# Mutating a minibinder against a putative pre-16S rRNA nuclease

The target is a putative pre-16S rRNA nuclease from an Actinomycetota bacterium, possibly a single domain of it.

Target sequence: MTTGLALVRKIALDIGSKRIGIAITDETNTLARPLTTIERSNVKTEAKMLTRIIKENEVDIIVAGMPVDLKGAKGVAAQNIEEYLEKLDKLTDTPIIRYDERFTTKIAEDFLRASGLKKGKRKKIIDEAAATIILQNYLEHAKKNQA

Starting binder: ESIKERIRKIFKKIVKMFPGRLKRILKEKKKKKEEGEDEDELEEEEDKLLNGFIEFLALYTKLMNQ

All structures and changes in binding described here are computed, and none has been checked by experiment.

## Glutamate 55 to lysine

Glu55, in the binder's second helix, rests against the target's Arg33. The lysine variant scores far below the starting design, and the model cannot place it reliably on the target. Putting a positive charge beside an arginine is a likely cause.

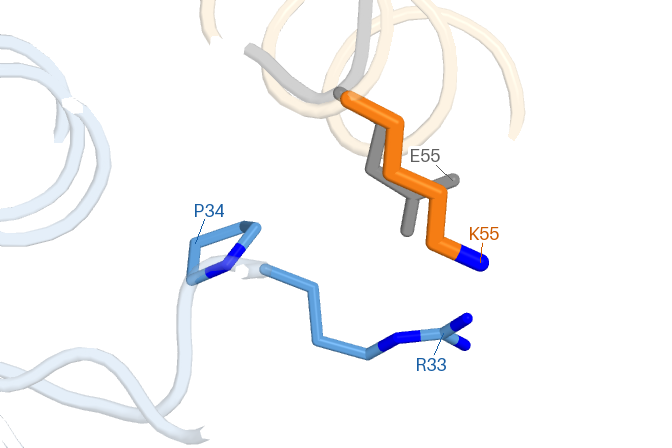
Glutamate 55 to lysine, overlaid on the starting pose near Arg33 and Pro34, with the old side chain gray, the new one orange and target residues blue. Each close-up shows one of several predicted models, with close polar atoms joined by dashes; only those that persist from model to model count as bonds in the text.

## Lysine 23 to tyrosine

Lys23, in the binder's first helix, lies against the target's Ser115. Tyrosine here is strongly disfavored by the calculation and leaves the binding mode uncertain. A rigid ring may fit poorly where a flexible chain sat.

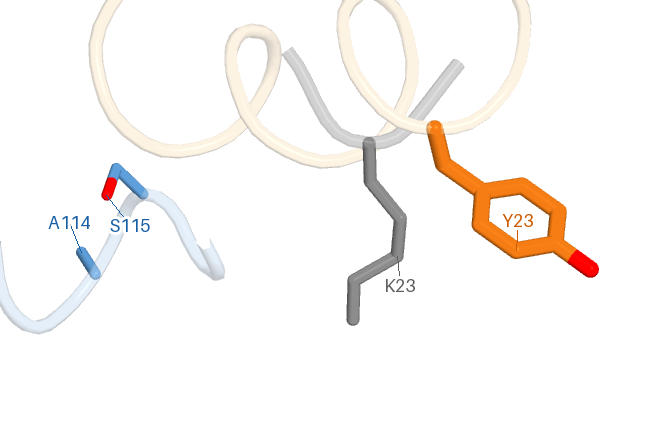
Lysine 23 to tyrosine, beside the target's Ala114 and Ser115.

## Phenylalanine 53 to tyrosine, alanine 58 to serine, asparagine 65 to serine

In the second helix, Phe53 contacts the target's Ala108 and Phe111, while Ala58 grazes Leu31, Ala32, Thr132 and Gln136. The binder's Asn65 meets the target's Glu140 and hydrogen-bonds to Asn137 and, through a backbone bond, Lys144.

This variant is much less likely to bind, by the model, and has no dependable placement. New hydroxyls on nonpolar surfaces could be costly, but the mutations cannot be judged separately.

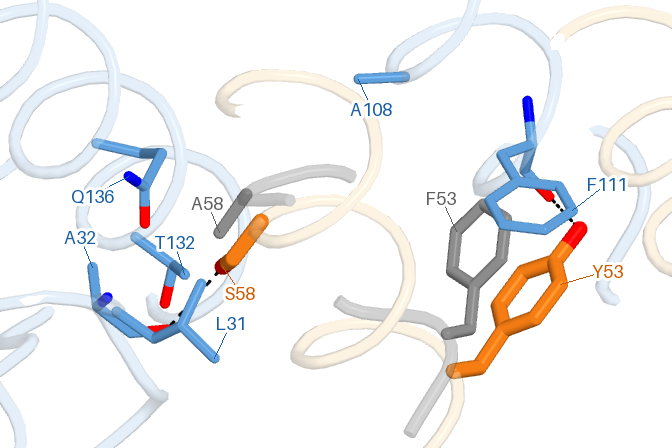
Alanine 58 to serine and phenylalanine 53 to tyrosine, with the target's Leu31, Ala108, Phe111 and Gln136.

## Lysine 23 to glutamine

This mutation puts a neutral amide in place of the lysine lying against the target's Ser115. It is computed to be unfavorable, so the starting design remains the current lead.

Gln23 hydrogen-bonds to the Ser115 backbone, and the binder's Glu46 and Leu57 gain packing against the target's Lys121 and Ala108, but Leu26 loses the target's Gly116. The new bond apparently does not make up for lysine's reach or charge.

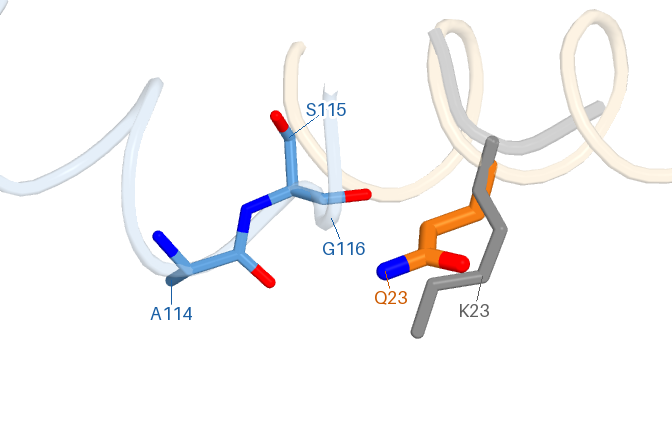
Lysine 23 to glutamine, near the target's Ala114, Ser115 and Gly116.

## Leucine 50 to isoleucine, glutamate 55 to tyrosine, alanine 58 to glutamate

Along the second helix, Leu50 sits against the target's Leu117 and Ile125, Glu55 meets Arg33, and Ala58 lightly contacts the surface around Thr132. The combination scores far below the current lead, with no trustworthy complex. Altered branching at 50, loss of the acid at 55 and crowding at 58 are all plausible causes.

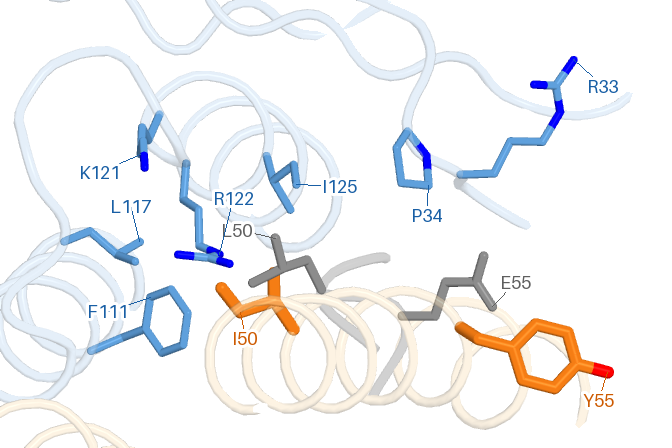
Leucine 50 to isoleucine and glutamate 55 to tyrosine, with the target's Arg33, Leu117 and Ile125.

## Phenylalanine 53 to tryptophan

Here the only change enlarges the binder ring that contacts the target's Ala108 and Phe111. It is computed to be highly unfavorable, and the model finds no convincing way to dock it. Tryptophan is still aromatic and largely nonpolar, so the site seems particular about size and shape.

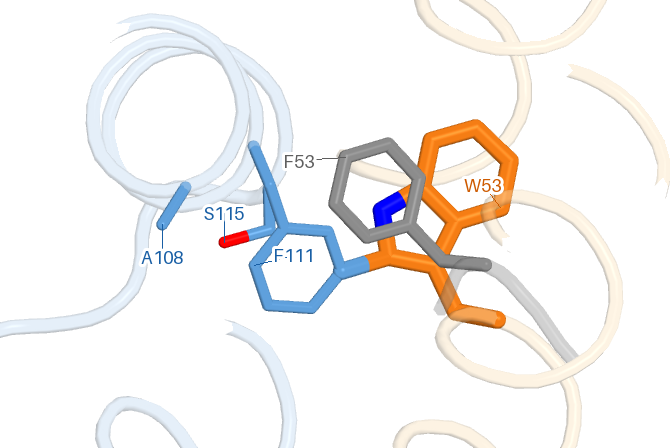
Phenylalanine 53 to tryptophan, facing the target's Ala108, Phe111 and Ser115.

## Proline 19 to tyrosine, leucine 57 to valine, alanine 58 to methionine

Pro19, in the first helix, touches the target's Phe111. In the second, Leu57 skims the target's Ala108 and Ile133, and Ala58 lies loosely by Leu31 and Thr132. The calculation heavily disfavors this variant and leaves its position unresolved. Two side chains grow while another shrinks, which may spoil the fit, though no single mutation can be blamed.

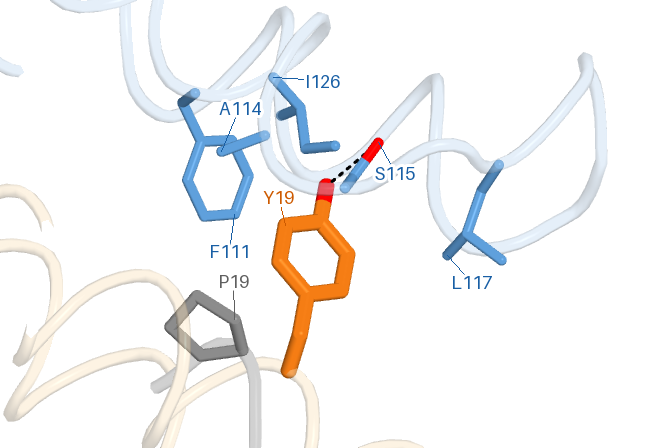
Proline 19 to tyrosine, near the target's Phe111, Ala114 and Ser115.

## Leucine 22 to glutamine

Leu22, in the first helix, leans on the target's Ser115. With glutamine, the binder is far less likely to bind, by the model, and has no well-defined pose. Leucine probably supplies nonpolar packing, against the target or within the binder, that an amide cannot replace.

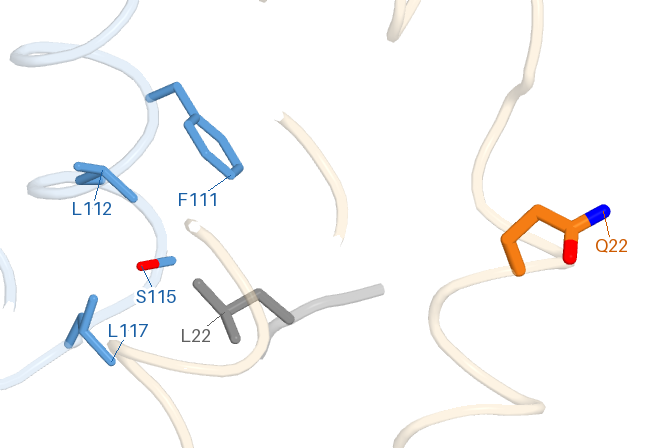
Leucine 22 to glutamine, overlaid on the starting pose near the target's Phe111, Ser115 and Leu117.

## Valine 15 to serine, proline 19 to leucine, lysine 62 to tyrosine

In the first helix, Val15 brushes the target's Ile107 and Pro19 touches Phe111. In the second, Lys62 contacts the target's Gln136 and forms a salt bridge with Glu140, but also lies near the positive Lys143. The calculation favors this variant, which becomes the current lead with all three mutations.

Leu19 spreads across the target's Phe111, Ala114 and Ser115, Ser15 just reaches Phe111, and Tyr62 lies on Thr30 and Leu31. Elsewhere, the binder's Phe11 gains Ile107, Leu22 gains Phe111, and Gln66 hydrogen-bonds to Glu140. In exchange, Leu26 loses Gly116, Phe53 loses Ala108, and Asn65 gives up its bond to Asn137.

Broader nonpolar contact may outweigh the lost salt bridge, and replacing proline may steady the helix, but the credit belongs to the set.

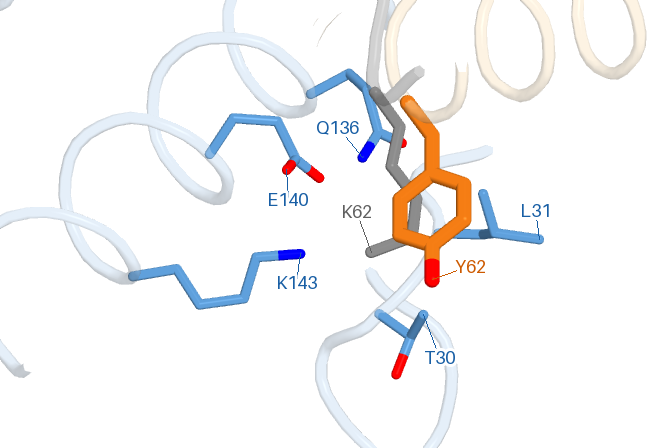
Lysine 62 to tyrosine, with the target's Thr30, Leu31, Gln136, Glu140 and Lys143.

## Leucine 26 to glutamine

Leu26, in the first helix, now rests on Leu117 in a target loop. The glutamine variant scores about level with the current lead and is not kept.

Gln26 only skims the target's Ser115, Gly116 and Leu117. The binder's Glu46 picks up Leu117, Lys23 loses Ser115, and Lys29 approaches the like-charged Lys121. Gains and losses may cancel, and leucine's bulk seems dispensable here.

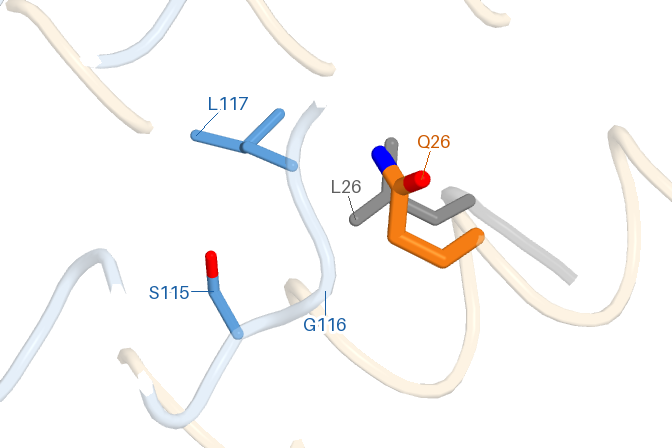
Leucine 26 to glutamine, against the target's Ser115, Gly116 and Leu117.

## Glutamate 46 to tyrosine, leucine 50 to methionine, phenylalanine 53 to histidine

These residues line the second helix: Glu46 forms a salt bridge with the target's Lys121, Leu50 contacts Leu117 and Ile125, and Phe53 meets Phe111. Changing them together is computed to be very unfavorable, and no reliable complex emerges. The variant removes an acid while reshaping a nonpolar patch, and either could account for the result.

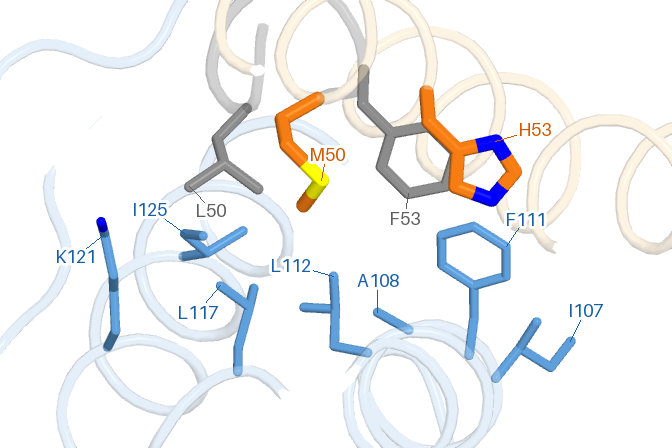
Leucine 50 to methionine and phenylalanine 53 to histidine, with the target's Phe111, Leu117 and Ile125.

## Lysine 23 to glutamate

This mutation reverses the charge of the binder residue lying against the target's Ser115. The variant scores far below the current lead.

Glu23 keeps only a faint contact with Ser115. Since tyrosine and glutamine also fall short, lysine's length or charge probably matters, although the contacts show no acidic partner and do not explain so large a drop.

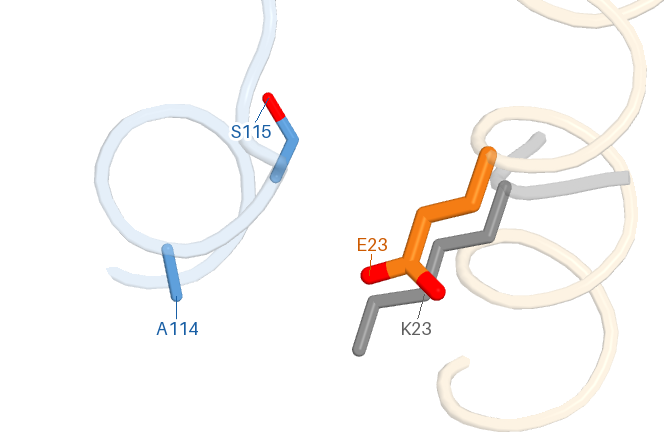
Lysine 23 to glutamate, beside the target's Ala114 and Ser115.

## Leucine 26 to valine

The binder's Leu26, resting on the target's Leu117, gives way to a shorter nonpolar residue. This variant is more likely to bind, by the model, and becomes the current lead.

Val26 contacts both Gly116 and Leu117. The binder's Glu46 again reaches Leu117, and Lys29 again nears Lys121. Those shifts also accompany glutamine, so the advantage more likely comes from valine's snug fit against the loop, with Lys23 staying on Ser115.

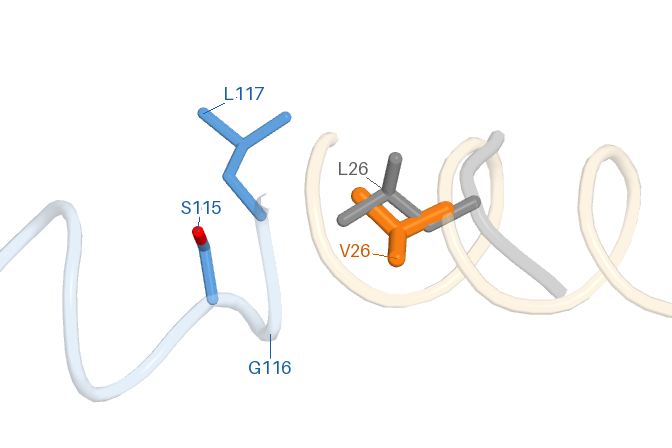
Leucine 26 to valine, against the target's Ser115, Gly116 and Leu117.

## Serine 15 to leucine, leucine 19 to valine, phenylalanine 53 to lysine

All three binder residues face the target's Phe111: Ser15 grazes it, Phe53 lies against it, and Leu19 covers it along with Ala114 and Ser115. The calculation strongly disfavors the variant and cannot settle where it sits. A charge replacing the ring in this nonpolar cluster is a reasonable suspect, though the other mutations may contribute.

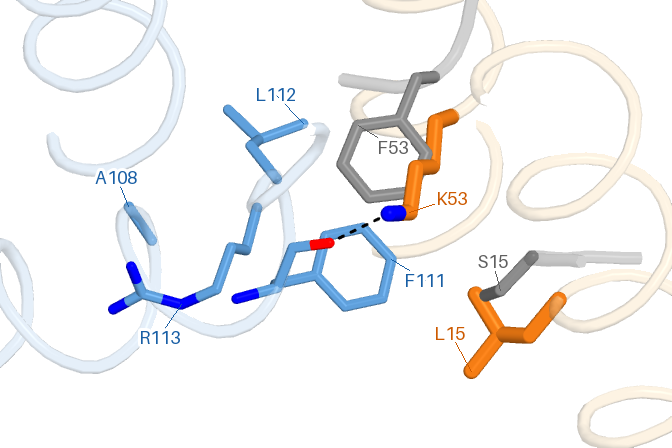
Phenylalanine 53 to lysine and serine 15 to leucine, near the target's Ala108, Phe111 and Leu112.

## Lysine 30 to tyrosine

Lys30, in the first helix, makes only glancing contact with the target's Gly116. The mutation is computed to be unfavorable. Tyr30 finds no lasting partner on the target, so it may simply expose a ring to solvent, but the contacts say little about the loss.

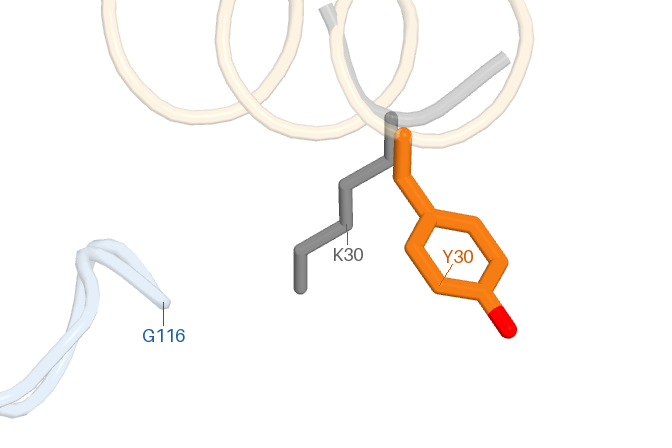
Lysine 30 to tyrosine, near the target's Gly116.

## Leucine 57 to valine

Leu57, in the second helix, lightly touches the target's Ile107, Ala108 and Ile133. On its own, valine scores far below the current lead.

Val57 grazes only Ile107. Farther along the binder, Thr61 loses the target's Gln136, Tyr62 loses Thr30, and Asn65 loses its packing against Glu140. Despite its light contacts, leucine seems to seat this end of the helix, and valine's weaker helix preference may add to the cost.

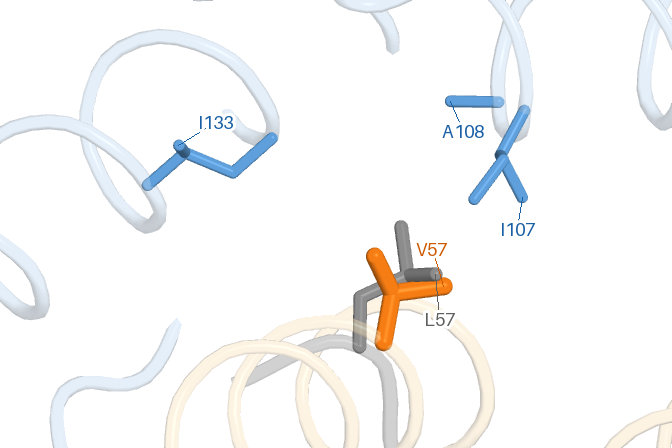
Leucine 57 to valine, with the target's Ile107, Ala108 and Ile133.

## Leucine 22 to phenylalanine, phenylalanine 53 to tryptophan, leucine 57 to glutamine

The binder's Leu22 contacts the target's Phe111 and Ser115, Phe53 also meets Phe111, and Leu57 skims Ile107, Ala108 and Ile133. This variant is much less likely to bind, by the model, and its placement is uncertain. Tryptophan alone is heavily disfavored in the starting design and may be enough to explain this, so little follows about the other two mutations.

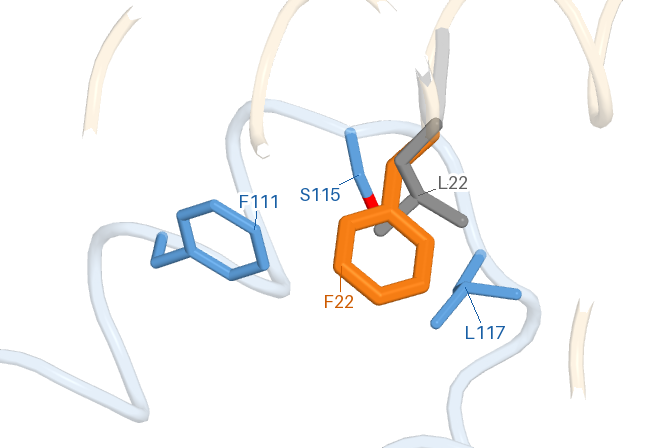
Leucine 22 to phenylalanine, overlaid on the current lead's pose near the target's Phe111, Ser115 and Leu117.

## Asparagine 65 to serine

Asn65, at the end of the second helix, lies against the target's Glu140 and hydrogen-bonds to Lys144. Serine scores about the same as the current lead and is not carried forward.

Ser65 stays against Glu140 and hydrogen-bonds to it instead, apparently trading one polar contact for a comparable one. This suggests that the earlier variant containing Ser65 suffers from its changes at 53 or 58, although the background differs.

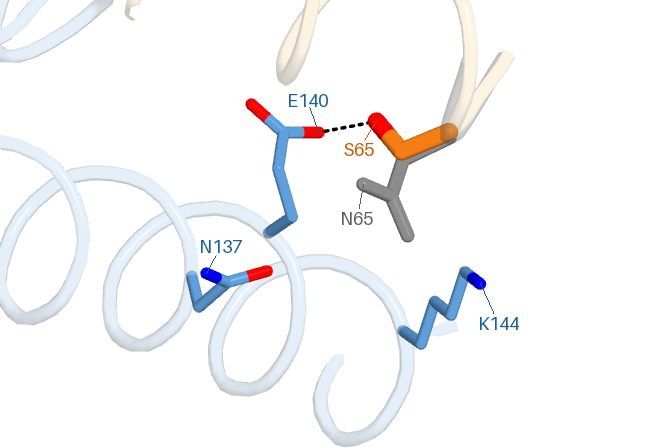
Asparagine 65 to serine, with the target's Asn137, Glu140 and Lys144.

## What the predictions favor against this target

The best design combines valine 15 to serine, proline 19 to leucine, leucine 26 to valine and lysine 62 to tyrosine. It scores far above the starting design, and its interface is predicted with confidence.

Final binder: ESIKERIRKIFKKISKMFLGRLKRIVKEKKKKKEEGEDEDELEEEEDKLLNGFIEFLALYTYLMNQ

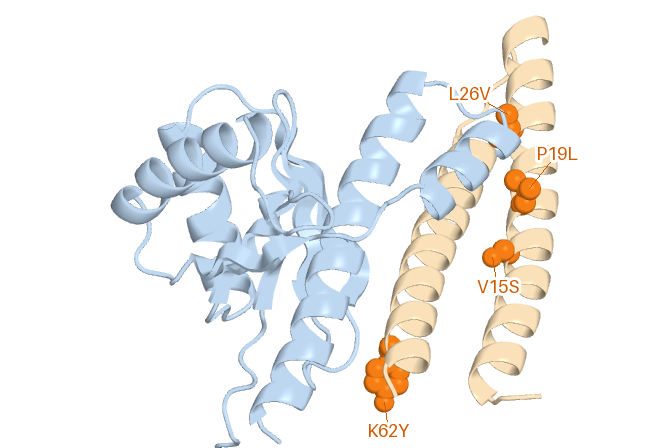
The final complex, with the target pale blue, the binder pale orange and side chains that differ from the start as orange spheres.

The predictions favor a closely fitted nonpolar center. The binder's Phe18, Leu19, Leu22 and Phe53 gather around the target's Phe111, with phenylalanine preferred to tryptophan at 53 and leucine to glutamine at 22. Leu50 and the never-mutated Ile54 cover the target's Ile125, and position 57 favors leucine's reach over valine. Compact, nonpolar Val26 suits the target's Gly116 and Leu117. Tyr62 on the target's Thr30 and Leu31 is favored as part of a set with Ser15 and Leu19.

Around this center, the modelled interface sets the binder's Glu43, Glu46 and Asp47 against the target's Lys121, and Glu55 beside Arg33. Lysine outscores every replacement tried at 23 and 30, while position 65 accepts either asparagine or serine near the target's Glu140.

The calculations argue against a positive charge facing Arg33, extra bulk at 53, a polar residue at 22, and shortening Leu57 merely because its contacts look slight.